A nanobody against rubrerythrin, mutant by mutant

The starting design is a 119-residue nanobody that sits across helices and adjoining loop residues of its target, a rubrerythrin subfamily protein from Gammaproteobacteria. All structures and binding effects here are computed and still await testing at the bench.

Target sequence: MSNQQLGDFLAHSVELESEARERYLELAQAMIAHHNTDVAGFFNRMAEESRLHLEEVAEIAQDIELPGLKAWEFGWPEEESPEAVSYEAVHYRMSLRQAMLLALENERAAEKFYRSFADASSDGETRHLAAQFSAEEASHAAQLEKMLGKLPPDREHHLEEDDQPHMPE

Starting nanobody: QVQLQESGGGLVQAGGSLRLSCAASGTKRIIRLMGWYRQAPGKQREWVAGISRGGVAVYADFVKGRFTISRDNAKNTVFLQMNSLKPEDTAVYYCNRPFDELKSGSSPWGKGTQVTVSS

A model of the two together, with the target as the first chain:
Amino acid sequence: MSNQQLGDFLAHSVELESEARERYLELAQAMIAHHNTDVAGFFNRMAEESRLHLEEVAEIAQDIELPGLKAWEFGWPEEESPEAVSYEAVHYRMSLRQAMLLALENERAAEKFYRSFADASSDGETRHLAAQFSAEEASHAAQLEKMLGKLPPDREHHLEEDDQPHMPE
Amino acid sequence: QVQLQESGGGLVQAGGSLRLSCAASGTKRIIRLMGWYRQAPGKQREWVAGISRGGVAVYADFVKGRFTISRDNAKNTVFLQMNSLKPEDTAVYYCNRPFDELKSGSSPWGKGTQVTVSS
């Protein structure tokens, strides 16, 4: 069994999930600082999801030496990079809907990344693991879509920069 | 120290069903990622299905639609429901944690459970 493809996959998985976790924690802290507690809570839950996935990767990687990857060595799809979650979509008064849409884009990017890795892998065990991770991200995206379908729309006169969280009754 | 025990195999006619179980013992922690594998006589062991801690399932192309993997975390047990069985499904079925065989110190495979599908 080839350890190189597995090691490459695990290293990319660590970087993807670590960057996602760090970004969600930063967003949560920014929302707390501005009293947007519902959105902060959402981002904290997303960060915890990434932490749990990192824990799973660490269990798999036990006794496996991971290659050191630099940012320019990553095979990120352009629109699926964690850095594609741009700060232009983030503002301290963002609604819960806006936060879920941002997370959904990130979950879909992760799903596509893992699927592309699975499709490109010649190692059967690495392919199966990448497909499993892709399916998990797809499940998270589906849950977000279901939650979004239950939220009321944002206010009709909403301003992109000044919107407050919408709290339906 | 984790021990995995497969059960639920048997002899069944083509078109029939079986439900395999994989019970984990020697730990109180929930096993995170689990897989089912099978090995027919004279063939290499092949992956059948996998399931995450949260219940997200992935299947090999050859069994999708006929088999369902599931889990009961309270019992630390993973199941494989096999429907519409065919003679080519005849094999010894194993459960295991993915990539355990790459880890130093032990063979992770149990005795498995025999599934025999008669025509």
């Amino acid at each position: 069994m080839s350890n190189q493809q597995l090691g490459d996959f695990l290293a990319h998985s660590v970087e993807l999930e670590s960057e996602a976790r760090e970004r969600y924690l930063e967003l949560a802290q920014a929302m707390i600082a501005h009293h947007n507690t519902d959105v902060a809570g959402f981002f904290n839950r997303m960060a915890e999801e990434s932490r749990l996935h990192l824990e799973e990767v660490a269990e798999i990687a036990q006794d496996i030496e991971l290659p050191g990857l630099k940012a320019w060595e990553f095979g990120w799809p352009e629109e699926e990079s964690p850095e594609a979650v741009s700060y232009e979509a983030v503002h301290y008064r963002m609604s819960l809907r806006q936060a879920m849409l941002l997370a959904l884009e990130n979950e879909r990017a992760a799903e596509k990344f893992y699927r592309s890795f699975a499709d490109a892998s010649s190692d059967g065990e690495t392919r199966h693991l990448a497909a499993q991770f892709s399916a998990e991200e797809a499940s998270h995206a589906a849950q977000l879509e279901k939650m979004l379908g239950k939220l009321p729309p944002d206010r009709e006169h909403h301003l992109e920069e000044d919107d407050q969280p919408h709290m339906p009754e | 120290q984790v021990q995995l025990q497969e059960s639920g195999g048997g002899l069944v006619q083509a078109g029939g069903s079986l439900r395999l179980s994989c019970a984990a013992s020697g730990t109180k922690r929930i096993i995170r990622l689990m897989g089912w594998y099978r090995q027919a006589p004279g063939k290499q062991r092949e992956w059948v299905a996998g399931i995450s801690r949260g219940g997200v399932a992935v299947y090999a192309d050859f069994v999708k639609g006929r088999f369902t993997i599931s889990r009961d975390n309270a019992k630390n047990t993973v199941f494989l429901q096999m429907n519409s069985l065919k003679p080519e499904d005849t094999a010894v079925y194993y459960c295991n944690r993915p990539f355990d065989e790459l880890k130093s110190g032990s063979s992770p495979w149990g005795k498995g459970t025999q599934v025999t599908v008669s025509s």

Residues are numbered sequentially along each chain, without an antibody scheme. The binder's Arg32, in CDR1, forms salt bridges with target Glu55 and Glu59. In CDR3, Arg97 also pairs with Glu59, Lys103 hydrogen-bonds to that glutamate's backbone, and Phe99 rests among target Leu6, Ile60, Glu125 and Leu129. CDR2 covers the target helix around Gln132 and Glu136, while framework Trp47 leans on target His128. Each mutant is made from, and compared with, the incumbent, the best design so far.

What do G50L and S104M do together? They are predicted to destabilize the complex. Binder Gly50 and Ser104 only graze target Gln132 and Asp63, respectively. Larger, greasier side chains may suit these polar neighbours poorly, but the mutant cannot be placed reliably, and neither mutation can be singled out.

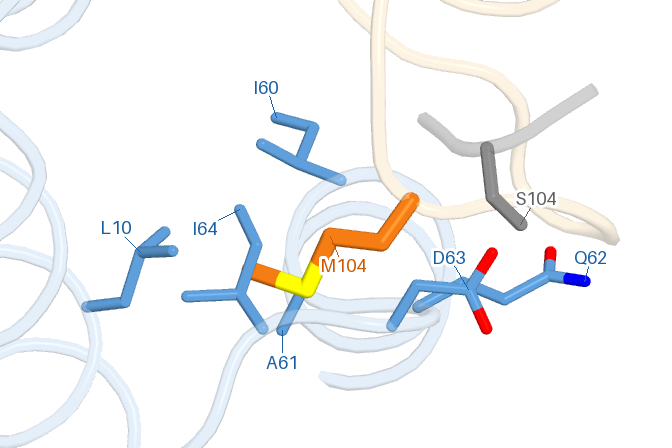
S104M laid onto the earlier pose near target Gln62, Asp63 and Ile64, with the old side chain gray, the new one orange and target residues blue. Here and below, any dashes link polar atoms that lie close in one sampled model; only those that persist from model to model count as bonds in the text.

How does R97L fare? The modelled complex is less stable. Binder Arg97 forms a salt bridge with target Glu59, which leucine cannot make. Losing a positive charge beside an acidic helix is a plausible cause, though the new pose is uncertain.

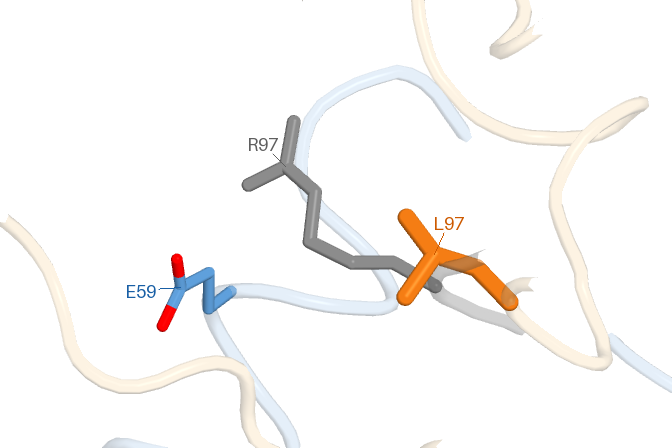
R97L beside target Glu59.

What follows from S52N with S104K? Destabilization is predicted. Binder Ser52 lies against target Glu136, and Ser104 brushes target Asp63. Lysine could in principle pair with that aspartate, but no dependable pose emerges, so the contacts leave the result unexplained.

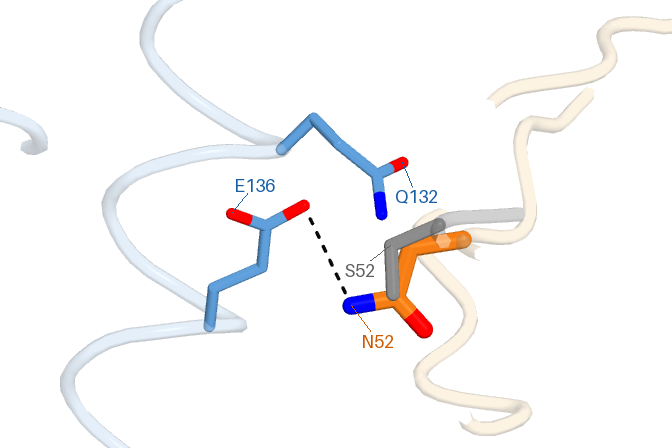
S52N with target Gln132 and Glu136.

What is the effect of A57N? It is predicted to destabilize the complex. Binder Ala57 has only a glancing contact with target Gln132, and the mutant's placement is unresolved, so the interface offers no clear reason.

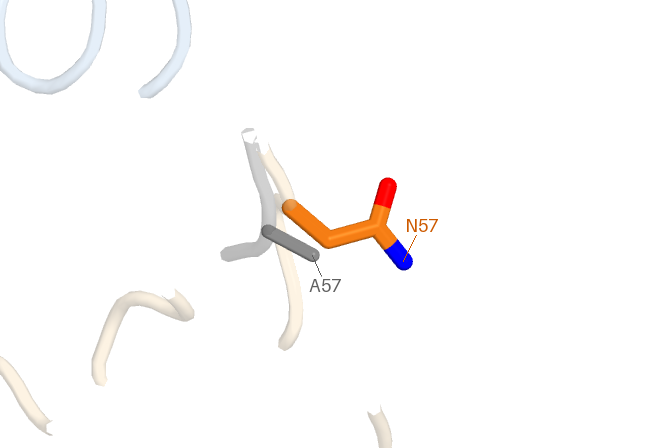
A57N, with no target residue close enough to draw.

How does the complex respond to F99L? It is expected to lose stability. The binder's ring lies against target Leu6, Ile60, Glu125 and Leu129. Leucine is also hydrophobic, but its branched shape may fit this patch less well, an inference with no trustworthy pose to check it against.

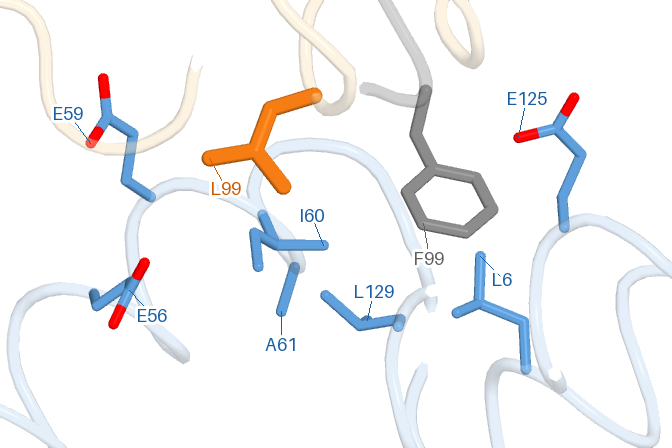
F99L laid onto the earlier pose among target Leu6, Ile60, Glu125 and Leu129.

What about L33H with V56T? The pair destabilizes the modelled complex. Binder Leu33 touches target Gln132, while binder Val56 makes a backbone hydrogen bond to Gln132 and covers target Ala135 and Glu136. Both mutations add polarity where nonpolar packing may be preferred, although the resulting arrangement is uncertain.

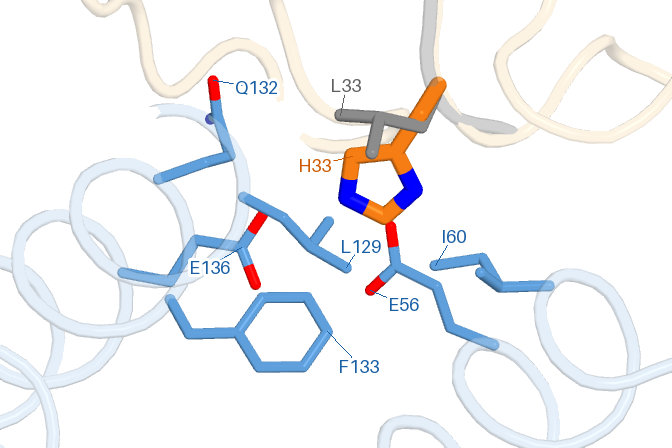
L33H laid onto the earlier pose near target Ile60, Leu129 and Gln132.

What happens when R53V, V56S and F99R are combined? A less stable complex is predicted. Binder Arg53 scarcely reaches target Leu52, whereas binder Val56 and Phe99 both supply packing. Serine offers less nonpolar surface, and arginine would bring charge near the target's leucines, but without a reliable pose these remain possibilities.

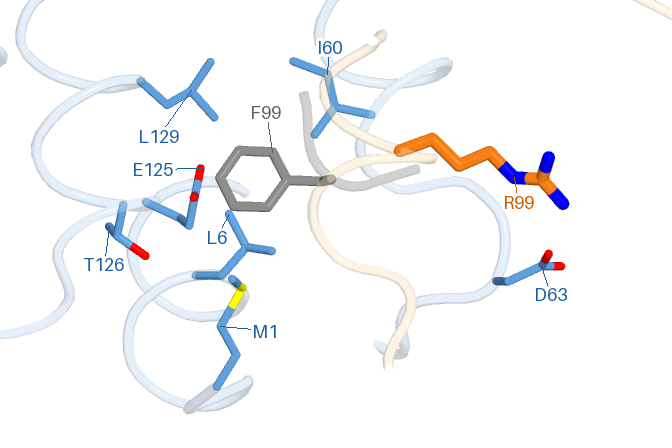
F99R laid onto the earlier pose among target Leu6, Ile60, Glu125 and Leu129.

What does I30P do? It is predicted to stabilize the complex, and this mutant becomes the incumbent. Neither isoleucine nor proline at binder position 30 keeps a steady hold on the target, so contacts do not explain the gain. Proline restricts the backbone and might steady CDR1 near the binder's Arg32.

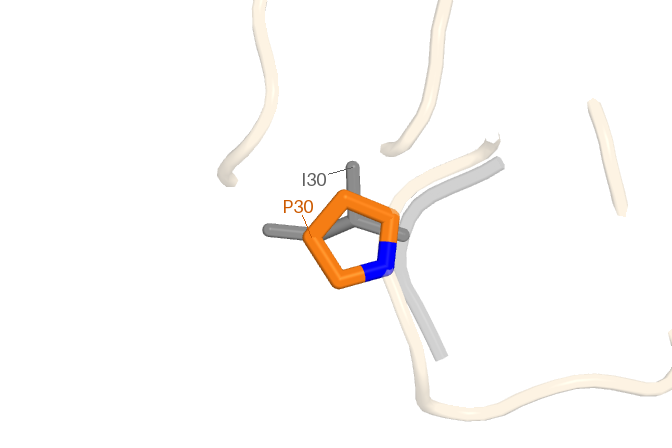
I30P, with no target residue within drawing range.

How do R53I, F99G and G105N fare together? They stabilize the computed complex, and all three pass into the new incumbent. Binder position 99 gives up its ring packing, but Gly99 makes a backbone hydrogen bond to target Glu125, and binder Leu102 now settles against target Asn3 and Leu6. The binder's Ile53 and Asn105 make no lasting contact. CDR3 may have rearranged to make up for the ring, though no single mutation can take the credit.

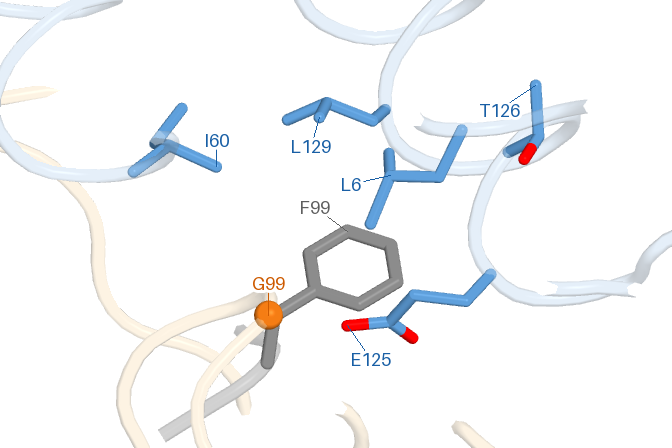
F99G among target Leu6, Ile60, Glu125 and Leu129.

What comes of S52Y with V56N? A large destabilization is predicted. Binder Ser52 and Val56 both lie against target Glu136. Tyrosine may crowd that helix, and asparagine may replace valine's packing poorly, but the mutant has no well-defined pose to confirm either idea.

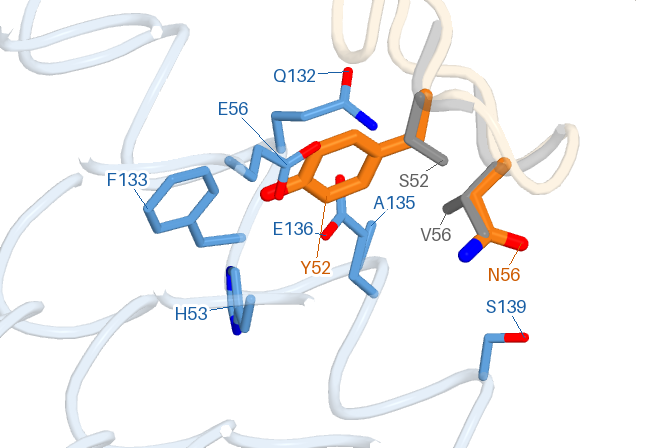
S52Y and V56N laid onto the earlier pose near target Gln132, Ala135 and Glu136.

What is the result of G50D with L102M? They are predicted to destabilize the complex. Binder Asp50 gains a hydrogen bond to target His128 and closer contact with Gln132, while binder Met102 keeps target Asn3 and Leu6 and adds Ser2. These added contacts do not account for the outcome, but stripping water from the aspartate may cost more than they return.

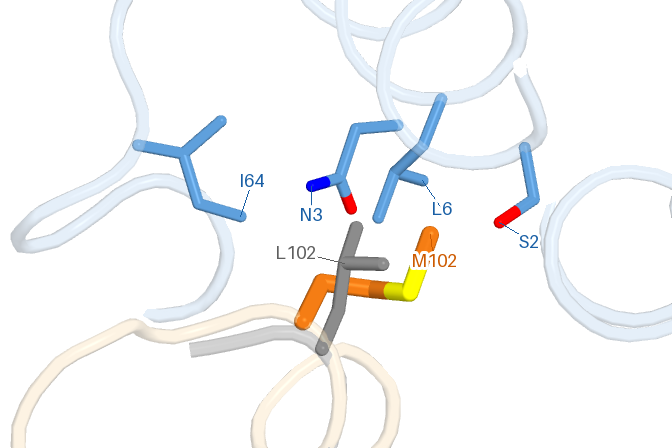
L102M with target Ser2, Asn3, Leu6 and Ile64.

How do S52D and K103S affect the incumbent? Predicted stability falls sharply. Binder Lys103 hydrogen-bonds to the backbone of target Glu59 and Ile60 and lies along Gln62 and Ile64, a reach serine lacks. Binder Asp52 would also put negative charge beside target Glu136. Either could matter, and the mutant's pose is in doubt.

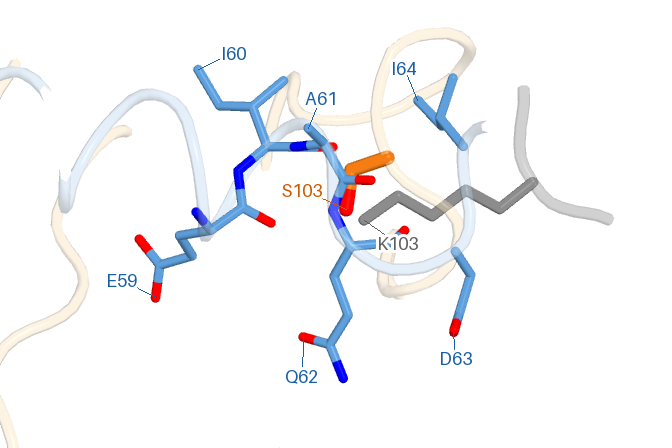
K103S laid onto the earlier pose beside target Glu59 through Ile64.

What about S52N with G99F? The pair is predicted to stabilize the complex and is carried forward. Binder Asn52 keeps serine's contact with target Glu136 and adds a hydrogen bond, while the restored Phe99 trades glycine's backbone bond for packing against target Leu6, Glu125 and Leu129. Binder Leu102 shifts from target Leu6 to Ile64, binder Val56 and Ser104 pick up target Ser139 and Asp63, and binder Tyr37 loses a hydrogen bond to Glu125. S52N lost earlier alongside S104K, so its companion mutation or the surrounding sequence appears to matter.

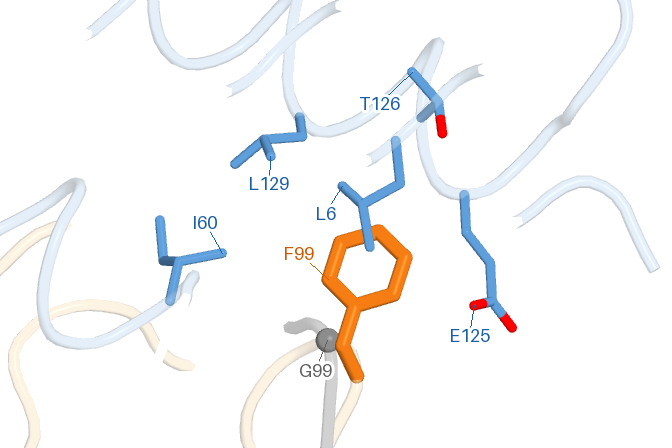
G99F among target Leu6, Ile60, Glu125 and Leu129.

What do R32N, I51L and K103M do as a group? They strongly destabilize the modelled complex. Asparagine cannot keep binder Arg32's salt bridge to target Glu55, and methionine's side chain cannot donate binder Lys103's hydrogen bonds to the target backbone. Binder Ile51 merely skims target Gln132. The lost positive charges are the likeliest explanation, though no pose is secure and the effects are not separated.

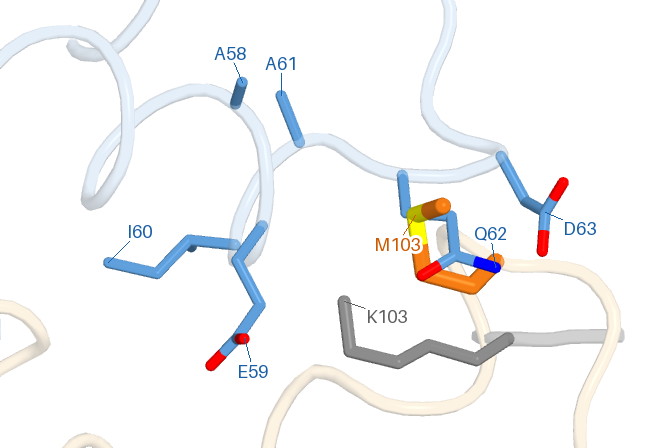
K103M laid onto the earlier pose beside target Ala58 through Asp63.

Where do G54D and D100A lead? They give a complex predicted to be more stable, and a new incumbent. Neither binder position touches the target steadily, before or after, so the effect is probably indirect. Binder Pro98, Phe99 and Lys103 gain packing against target Ile60, Thr126 and Ile64, respectively, while binder Val56 leaves target Ser139 and binder Ser104 loses hydrogen bonding to target Asp63. CDR3 may seat better, but either mutation could be responsible.

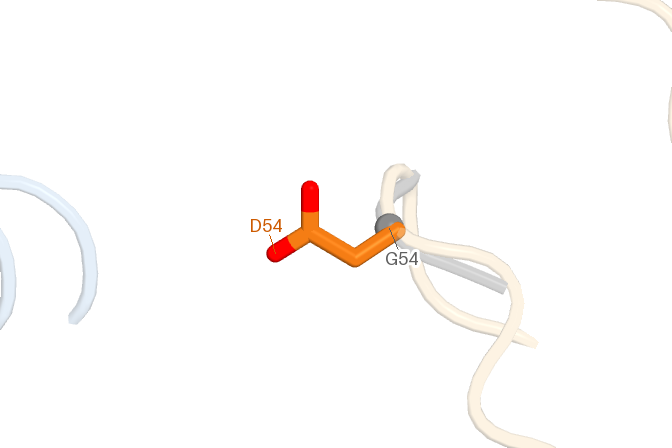
G54D, with no target residue near enough to show.

What does I51H change? It is predicted to destabilize the complex. Histidine at binder position 51, like isoleucine, only grazes target Gln132. Binder Leu33 and Ser104 gain hydrogen bonds to target Glu59 and Asp63, but the packing just acquired by binder Pro98, Phe99 and Lys103 disappears, suggesting an indirect shift in how the nanobody sits.

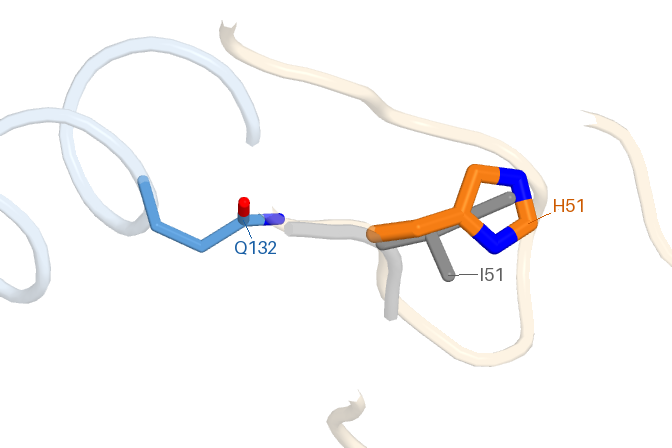
I51H beside target Gln132.

The best design overall is the incumbent produced by G54D and D100A, predicted to form a far more stable complex than the start, with a confidently modelled interface. It carries I30P, S52N, R53I, G54D, D100A and G105N, with Phe99 restored.

Final nanobody: QVQLQESGGGLVQAGGSLRLSCAASGTKRPIRLMGWYRQAPGKQREWVAGINIDGVAVYADFVKGRFTISRDNAKNTVFLQMNSLKPEDTAVYYCNRPFAELKSNSSPWGKGTQVTVSS

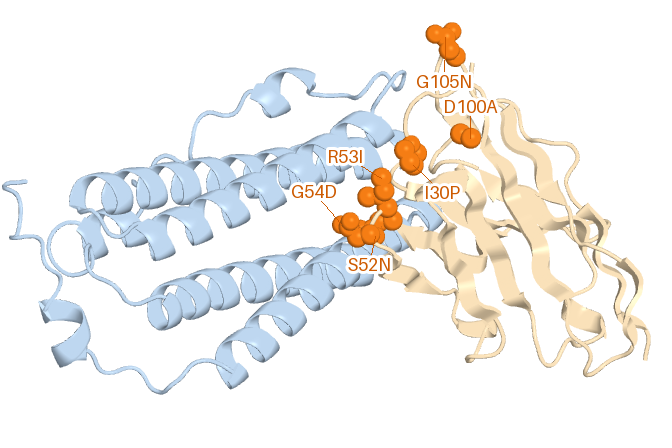
The final complex, with the target pale blue, the binder pale orange and side chains that differ from the start as orange spheres.

Against this target, the predictions favor long, positively charged side chains facing the acidic stretch around Glu55 and Glu59. Binder Arg32 supplies a salt bridge, Lys103 bonds to the target backbone, and Arg97 is preferred over leucine. They also favor covering the target's Leu6, Ile60 and Leu129 patch with nonpolar groups, here binder Phe99 and Pro98, although glycine at 99 succeeds in one combination. Along the target helix from His128 to Glu136, they favor packing by binder Leu33, Trp47, Val56 and Val58, with a compact, neutral hydrogen-bond donor at position 52. Away from the contacts, binder Pro30 helps.

The predictions disfavor mutants that remove those positive charges, put bulk or negative charge at binder position 52, make position 56 polar or enlarge Gly50, though most of that evidence comes from combined mutations. Binder Ile51 and Ala57 also do better than the polar replacements tried, despite hardly meeting the target.